The target is an HTH cro/C1-type domain-containing protein from Bacillales.

Target sequence: MAYKVGKCQLPILLHRTGMSQQELALRLGVTRQQINKYNKNRAVMSYQVAYNVSVILGCSMSELYEWEVEQ

Starting antibody Fv, with VH and VL each numbered sequentially: VH: EVQLQQSGPELVKPGASVKISCKASGYTFTSYAINWVKQSHGKNLEWIGLINTKDGYIRYNQKFKGKATLTVDKSSRTAYMELLSLTSEDSAVYYCARGGVSPYTDPVWGAGTTVTVSS VL: DIQMTQTTSSLSASLGDRVTISCRASQDIDDFLHWYQQKPDGTVNLLIFYASNLQSGVPSRFSGSGSGTDYSLTISNLEQEDIATYFCQQTYDDPYTFGGGTKLEIK

Structure prediction before any mutation:
Amino acid sequence: MAYKVGKCQLPILLHRTGMSQQELALRLGVTRQQINKYNKNRAVMSYQVAYNVSVILGCSMSELYEWEVEQ
Amino acid sequence: EVQLQQSGPELVKPGASVKISCKASGYTFTSYAINWVKQSHGKNLEWIGLINTKDGYIRYNQKFKGKATLTVDKSSRTAYMELLSLTSEDSAVYYCARGGVSPYTDPVWGAGTTVTVSS
Amino acid sequence: DIQMTQTTSSLSASLGDRVTISCRASQDIDDFLHWYQQKPDGTVNLLIFYASNLQSGVPSRFSGSGSGTDYSLTISNLEQEDIATYFCQQTYDDPYTFGGGTKLEIK
Repeated sequence: MAYKVGKCQLPILLHRTGMSQQELALRLGVTRQQINKYNKNRAVMSYQVAYNVSVILGCSMSELYEWEVEQ
Repeated sequence: EVQLQQSGPELVKPGASVKISCKASGYTFTSYAINWVKQSHGKNLEWIGLINTKDGYIRYNQKFKGKATLTVDKSSRTAYMELLSLTSEDSAVYYCARGGVSPYTDPVWGAGTTVTVSS
Repeated sequence: DIQMTQTTSSLSASLGDRVTISCRASQDIDDFLHWYQQKPDGTVNLLIFYASNLQSGVPSRFSGSGSGTDYSLTISNLEQEDIATYFCQQTYDDPYTFGGGTKLEIK
């Protein structure tokens, strides 16, 4: 049994915490375009990026994605 | 049950200030930002700003900078908005609204606080 | 500031009808668009978040669509409780802005 990343939850978490895409990008040292790639599931956050985002937003790393069971 | 309980209506004179409270219950207060919204003439909605309840970081609509001041008191789980130097244009209903959108949690707006500025 | 335009300020329809309310942004807002319902008593409910996602507890007769600058809220099988004013809101850039609202009345 394996799990894979599902829908990226950054849009939900940004709205919840009041953090903008621009501010998150600034704190991570990336472009807003890169944040948008994560938002749209066009890129998956690396472990290091996921940790940094979780600290910035005050959430757990596992909250950053929905998780799906791989068949 | 998730609730935002706002303070009661205010009738005030021009030039005064007023402080509106928004008391949260039923959820972890520091996990969700609080937004403030002005509704004029029962129709027009304007975002005033938001405050992150964990670290106190504030984002203001520039239009309301100097007019509104946002604060929180974590111990009482209460957000506040103070409106300064009131004029008739400040007469409106003011809402607090919890941040967060999700298919899994209830979004929450307060019932609104009516501010009436008259001589 | 991003202007949000709801060209229809009021709308009258019959029970059971299907209506569509439009919202246009002055620039691409990348689906950072939400729909709210304000009941006559002032109660505000979120219906749709991020253009097309149905909020928990909202009937499936509500749906959202669109992208870029053009967004729509569709209400099917209108019911008496749908008498309300409907607002779109963008949260793409500061300041967050709302549309002017569309008041729905049912004959």

All structures and changes in binding described here were predicted, and none was measured.

The first mutant combined VH Gly99→Asp, VH Tyr104→Phe and VL Asp30→Ser. Gly99 had grazed target His15 and Arg16, and Tyr104 had grazed Glu66, while Asp30 had hydrogen-bonded to Asn36 and formed a salt bridge with Lys40. This was a far poorer predicted binder than the starting design, which remained the running best. It could not be placed reliably on the target. Losing the charge opposite Lys40 may have contributed, but the three changes could not be separated.

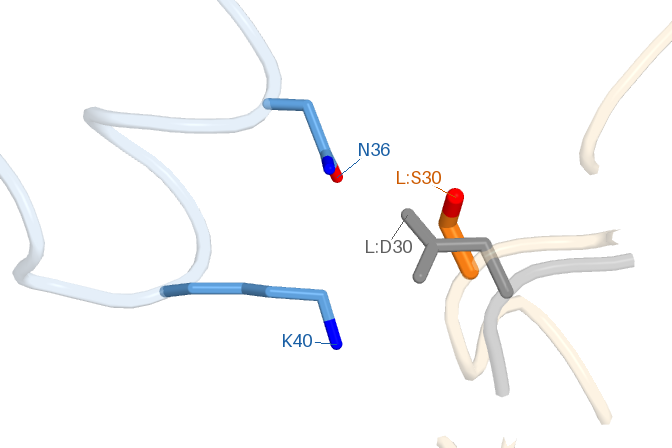
VL Asp30→Ser beside target Asn36 and Lys40, with the old side chain in gray, the new in orange and the target residues in blue. Dashes in these pictures mark polar contacts in a single prediction; the text counts only contacts that most of the models share.

VH Tyr57→Phe removed the hydroxyl from a CDR-H2 residue that only brushed target Glu23. The result was a far poorer predicted binder, and the change was dropped. Phenylalanine brushed Glu23 just as tyrosine had, so the contacts did not explain the loss.

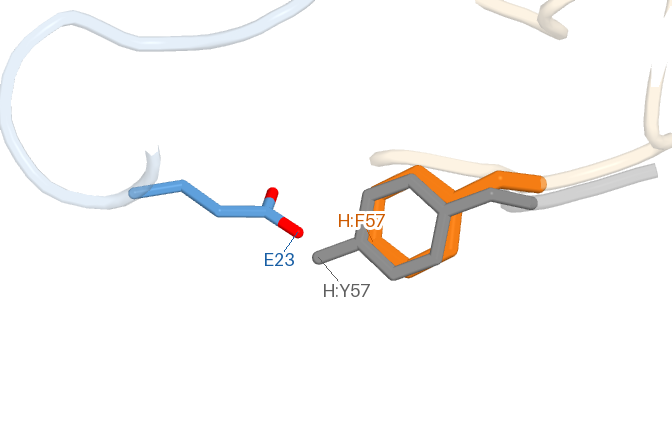
VH Tyr57→Phe beside target Glu23.

VH Lys54→Arg, also in CDR-H2, replaced a lysine in faint contact with target Gly58. A better predicted binder emerged and became the running best. Arginine rested against Gly58 and hydrogen-bonded to the backbone of Ile56, at the end of a target helix. Both side chains are positive, so the gain probably came from the reach and hydrogen-bonding geometry of the guanidinium group.

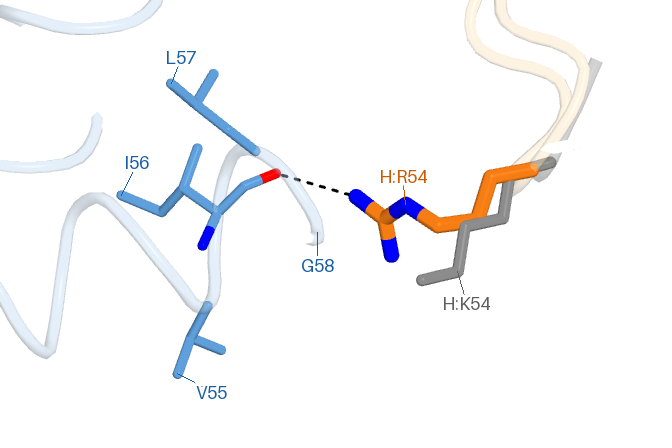
VH Lys54→Arg with target Val55, Ile56, Leu57 and Gly58.

VL Tyr50→Lys altered a CDR-L2 residue that lay against target Pro11 and hydrogen-bonded to its backbone. Compared with the running best, this was a far poorer predicted binder, and it was discarded. Lysine met Ile12 and formed a salt bridge with Glu66, but the pose shifted. Although VL gained contacts with Pro11 and His15, it lost others with Gln21 and Arg32, and VH Arg54 left Gly58. A flexible, charged chain was probably a poor substitute for a ring against proline.

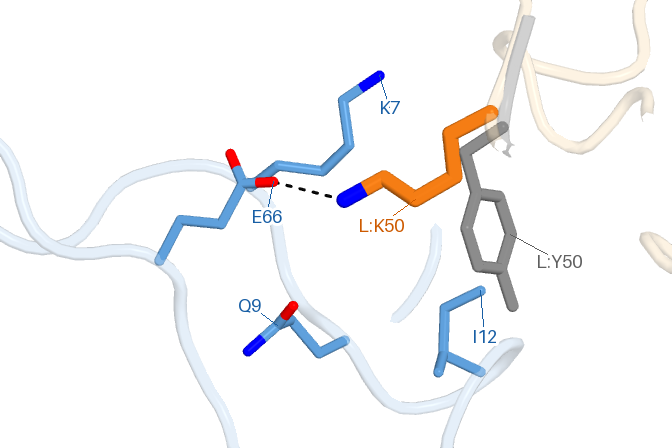
VL Tyr50→Lys with target Lys7, Gln9, Ile12 and Glu66, the old binder overlaid on the new pose.

The next mutant carried VH Gly100→Ala, VH Tyr104→Phe and VL Asp30→Phe. The backbone of Gly100 had hydrogen-bonded to target His15, Tyr104 had skimmed Glu66, and Asp30 had engaged Asn36 and Lys40. It proved a far poorer predicted binder and was set aside. Ala100 lacked the hydrogen bond, Phe104 made no lasting contact, and Phe30 leaned on Asn36 without aspartate's polar bonds. VH Arg54 also left Gly58. New contacts with Ile12 and His15 apparently did not compensate, though no single change could be blamed.

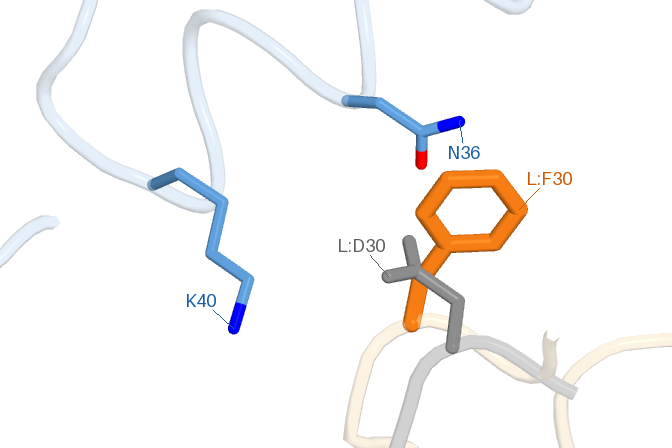
VL Asp30→Phe beside target Asn36 and Lys40.

VH Tyr57→Phe was then joined by VH Gly99→Leu and VL Phe32→Tyr. Tyr57 had lightly touched target Gly18, Glu23 and Arg27, Gly99 had grazed His15 and Arg16, and Phe32 had rested on Gln21. The combination made a far poorer predicted binder, leaving the running best unchanged. VL Tyr32 hydrogen-bonded to Gln21, Asn36 and Asn39, but Phe57 had no steady partner and Leu99 only brushed His15. VH Gly100 lost its bond to His15, and VH Arg54 its contact with Gly58. Losses in VH may have masked a useful change in VL.

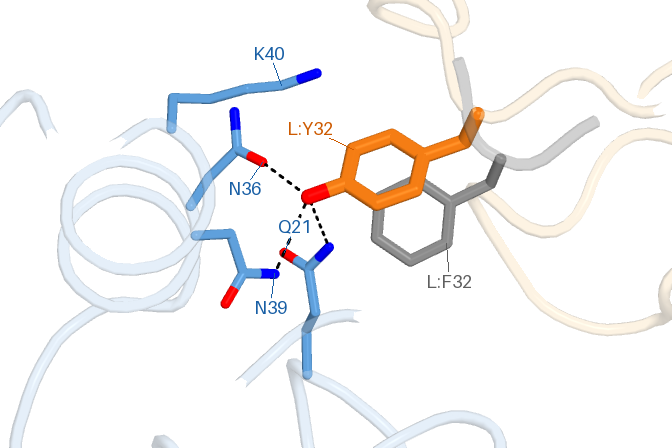
VL Phe32→Tyr with target Gln21, Asn36, Asn39 and Lys40.

Another mutant brought together VH Ser31→Gly, VH Asn52→Ser and VL Asp30→Thr. Ser31 had skimmed target Arg16, Asn52 had hydrogen-bonded to the backbone of Thr17, and Asp30 had held Asn36 and Lys40. This too was a far poorer predicted binder and was not kept. Gly31 still skimmed Arg16, but Ser52 and Thr30 made only glancing contacts, and VH Ala33 no longer sat against Thr17. Serine and threonine may have been too short to preserve the polar bonds, and threonine had no charge to offer Lys40.

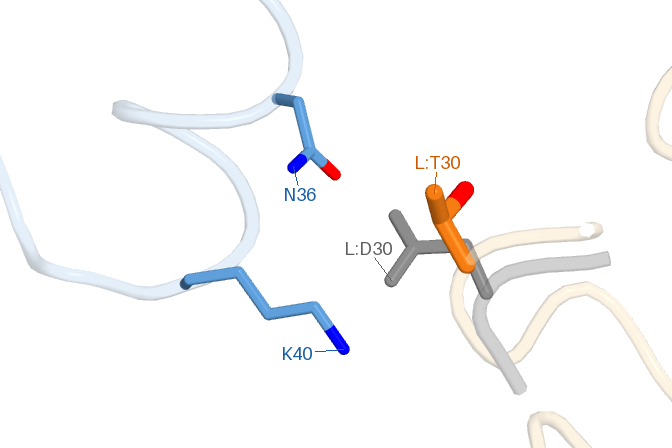
VL Asp30→Thr beside target Asn36 and Lys40.

VH Arg54→Tyr exchanged the arginine that contacted target Gly58 and the Ile56 backbone. The running best stayed in place, as the mutant was a far poorer predicted binder. No trustworthy pose was found. Taken with the earlier lysine, this suggested that the site favored a long, flexible, positive side chain over a rigid ring.

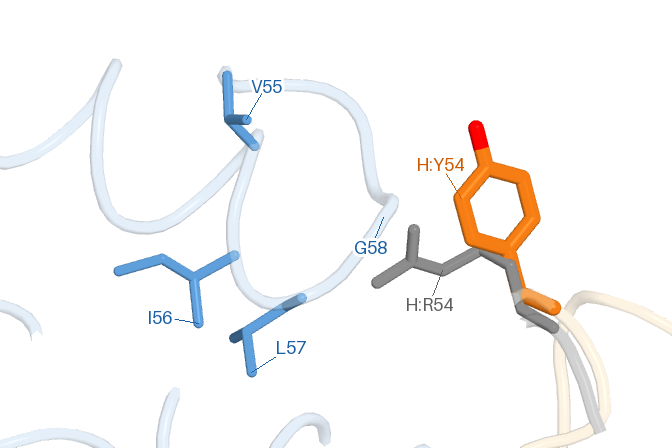
VH Arg54→Tyr with target Val55, Ile56, Leu57 and Gly58.

VL Tyr50→Val put a small, branched side chain in place of the ring that lay on target Pro11 and bonded to its backbone. It gave a poorer predicted binder and was dropped, though the loss was smaller than with lysine. Valine still contacted Pro11, without the hydrogen bond. Other VL residues settled against Pro11, Ile12 and His15, while VH Arg54 left Gly58. Valine probably suited this nonpolar surface but covered too little of it.

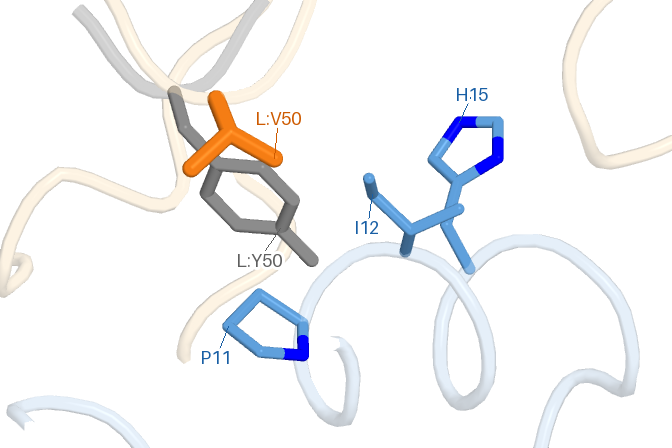
VL Tyr50→Val with target Pro11, Ile12 and His15.

VH Tyr32→Trp enlarged the CDR-H1 ring that lay against target Arg16. The outcome was a far poorer predicted binder, which was discarded. Its position on the target was uncertain, so the cause could only be guessed: the indole may have been too bulky for the space.

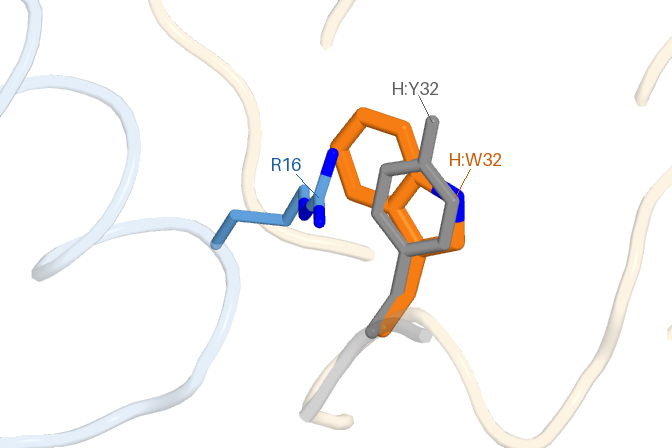
VH Tyr32→Trp beside target Arg16.

VH Tyr32→Phe instead took the hydroxyl off the same ring beside Arg16. The mutant was a comparable predicted binder, and the running best kept tyrosine. Phenylalanine lay against Arg16 in the same way. Aromatic faces pair well with arginine, and a six-membered ring seemed sufficient here.

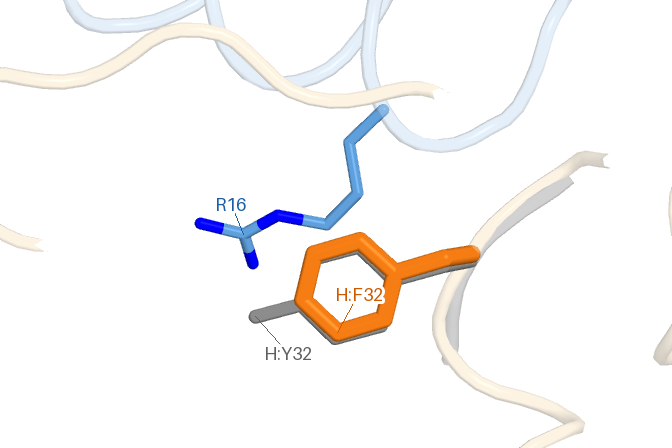
VH Tyr32→Phe beside target Arg16.

The following mutant combined VH Asp55→Glu, VL Phe32→Tyr and VL Tyr96→Trp. Neither Asp55 nor Tyr96 had a steady target contact, and Phe32 had rested on Gln21. This was a better predicted binder, and it became the running best, carrying all three changes along with VH Arg54.

The longer Glu55 reached target Arg27 in a salt bridge, and the larger Trp96 reached His15. VL Tyr32 hydrogen-bonded to Gln21, Asn36 and Asn39, amides well suited to its hydroxyl, and lay against Asn36 and Lys40. Elsewhere, VH Tyr104 gained a hydrogen bond to Glu66, while VL Tyr92 stopped resting on Arg32. Each change plausibly helped, but none was tested alone.

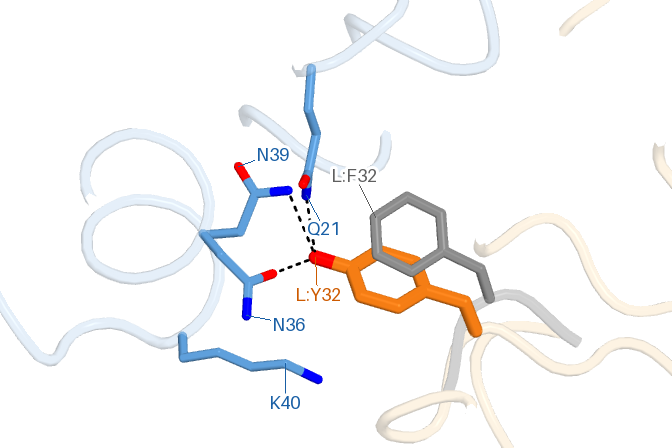
VL Phe32→Tyr with target Gln21, Asn36, Asn39 and Lys40.

VH Ser31→Lys, VH Tyr57→Asn and VL Tyr50→Phe came next. Ser31 had brushed target Arg16 and Thr17, Tyr57 now lay against Met19, and Tyr50 had its contact and hydrogen bond with Pro11. Together they gave a predicted binder about equal to the running best, and were not adopted. Lys31 remained peripheral, Asn57 only skimmed Arg27, and VL Tyr32 lost its bond to Asn36 and its contact with Lys40. Phe50 covered Pro11 and Ile12 without a hydrogen bond. The ring therefore seemed more important than the hydroxyl at VL position 50, although the other changes could have offset a cost.

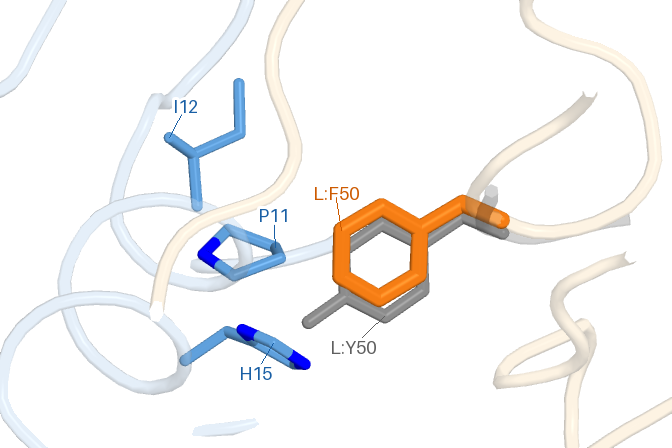
VL Tyr50→Phe with target Pro11, Ile12 and His15.

VH Gly99→Leu was tried alone, at the CDR-H3 position that grazed target His15 and Arg16. It yielded a poorer predicted binder, so glycine stayed. The backbone of Leu99 hydrogen-bonded to His15 and VL Thr91 gained contact with that residue, but VH Gly100 lost its own bond to it. Adding a side chain probably reshaped the loop, consistent with the earlier mutants that replaced either glycine.

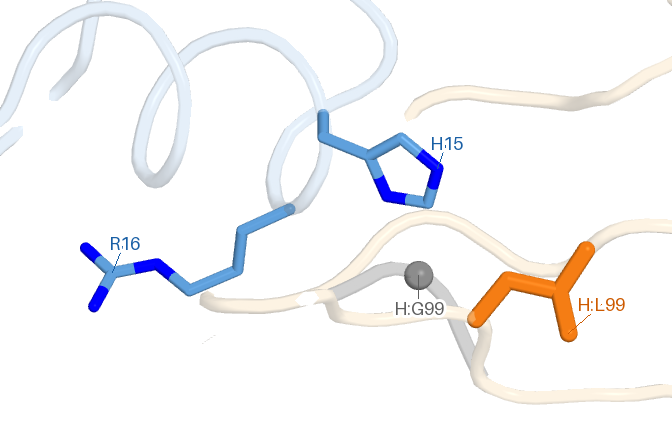
VH Gly99→Leu with target His15 and Arg16.

VH Ser31→Arg lengthened a CDR-H1 residue that only brushed target Arg16 and Thr17. The mutant was neither a better nor a poorer predicted binder, and serine was retained. Arginine formed a salt bridge with Glu63 but also came close to the positive Arg16. Attraction and repulsion may have roughly cancelled.

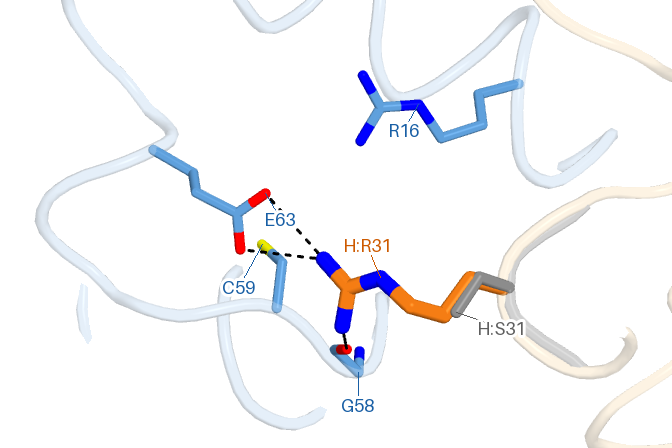
VH Ser31→Arg with target Arg16, Gly58, Cys59 and Glu63.

VH Arg59→Gly, VH Pro103→Ala and VL Tyr50→Met were made together. Arg59 had hydrogen-bonded to the backbone of target Gly18 and rested on Ser20, Pro103 had grazed Ile12, and Tyr50 had engaged Pro11. The mutant was a far poorer predicted binder and was not kept. No dependable pose was obtained. Removing the arginine, loosening CDR-H3 or losing the ring on Pro11 could each have contributed.

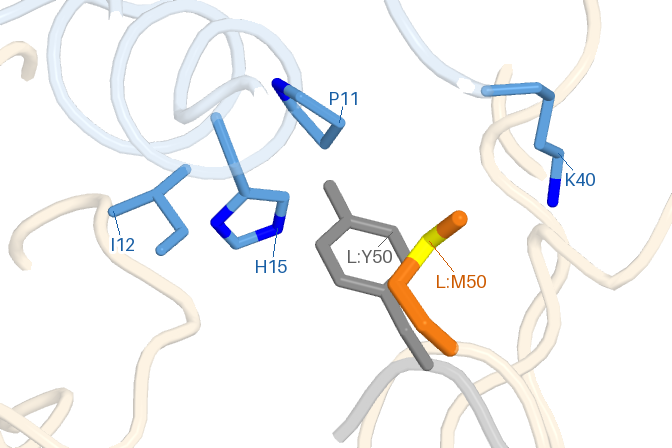
VL Tyr50→Met with target Pro11, Ile12, His15 and Lys40.

The best design overall carried VH Lys54→Arg, VH Asp55→Glu, VL Phe32→Tyr and VL Tyr96→Trp. It was a better predicted binder than the starting design, with a confidently modelled interface.

Final sequence: VH: EVQLQQSGPELVKPGASVKISCKASGYTFTSYAINWVKQSHGKNLEWIGLINTREGYIRYNQKFKGKATLTVDKSSRTAYMELLSLTSEDSAVYYCARGGVSPYTDPVWGAGTTVTVSS VL: DIQMTQTTSSLSASLGDRVTISCRASQDIDDYLHWYQQKPDGTVNLLIFYASNLQSGVPSRFSGSGSGTDYSLTISNLEQEDIATYFCQQTYDDPWTFGGGTKLEIK

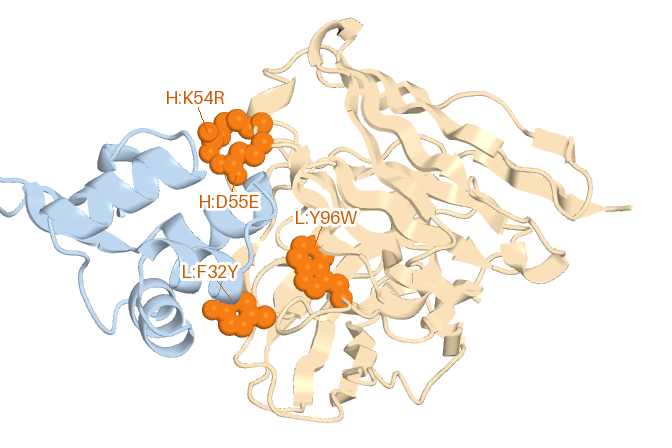
The whole final complex, with the target in pale blue, the binder in pale orange and the side chains that differ from the start as orange spheres.

The predictions favored a binder that gripped the target stretch from His15 to Ser20, largely through hydrogen bonds involving backbone atoms. VH Ala33, Asn52, Arg59 and Gly100 supplied these, with a tyrosine or phenylalanine at VH position 32 lying against Arg16. Arginine was the preferred residue at VH position 54, reaching the Ile56 backbone, and an aromatic ring at VL position 50, covering Pro11.

Around these contacts, the favored design met the target's positive residues with acids: VH Glu55 at Arg27, VL Asp30 at Lys40 and VL Asp93 at Arg32. It also placed VL Tyr32 among the amides of Gln21, Asn36 and Asn39, and VL Trp96 against His15. Support for Glu55, VL Tyr32 and Trp96 applied to the group, and Asp30 was only ever replaced alongside other changes.

The predictions argued against tryptophan at VH position 32, tyrosine at VH 54, phenylalanine at VH 57, a bulky replacement for VH Gly99, and lysine or valine at VL 50. They gave no reward for a new salt bridge that came with a shifted pose or a nearby like charge, and favored added contacts that left the existing hydrogen bonds in place.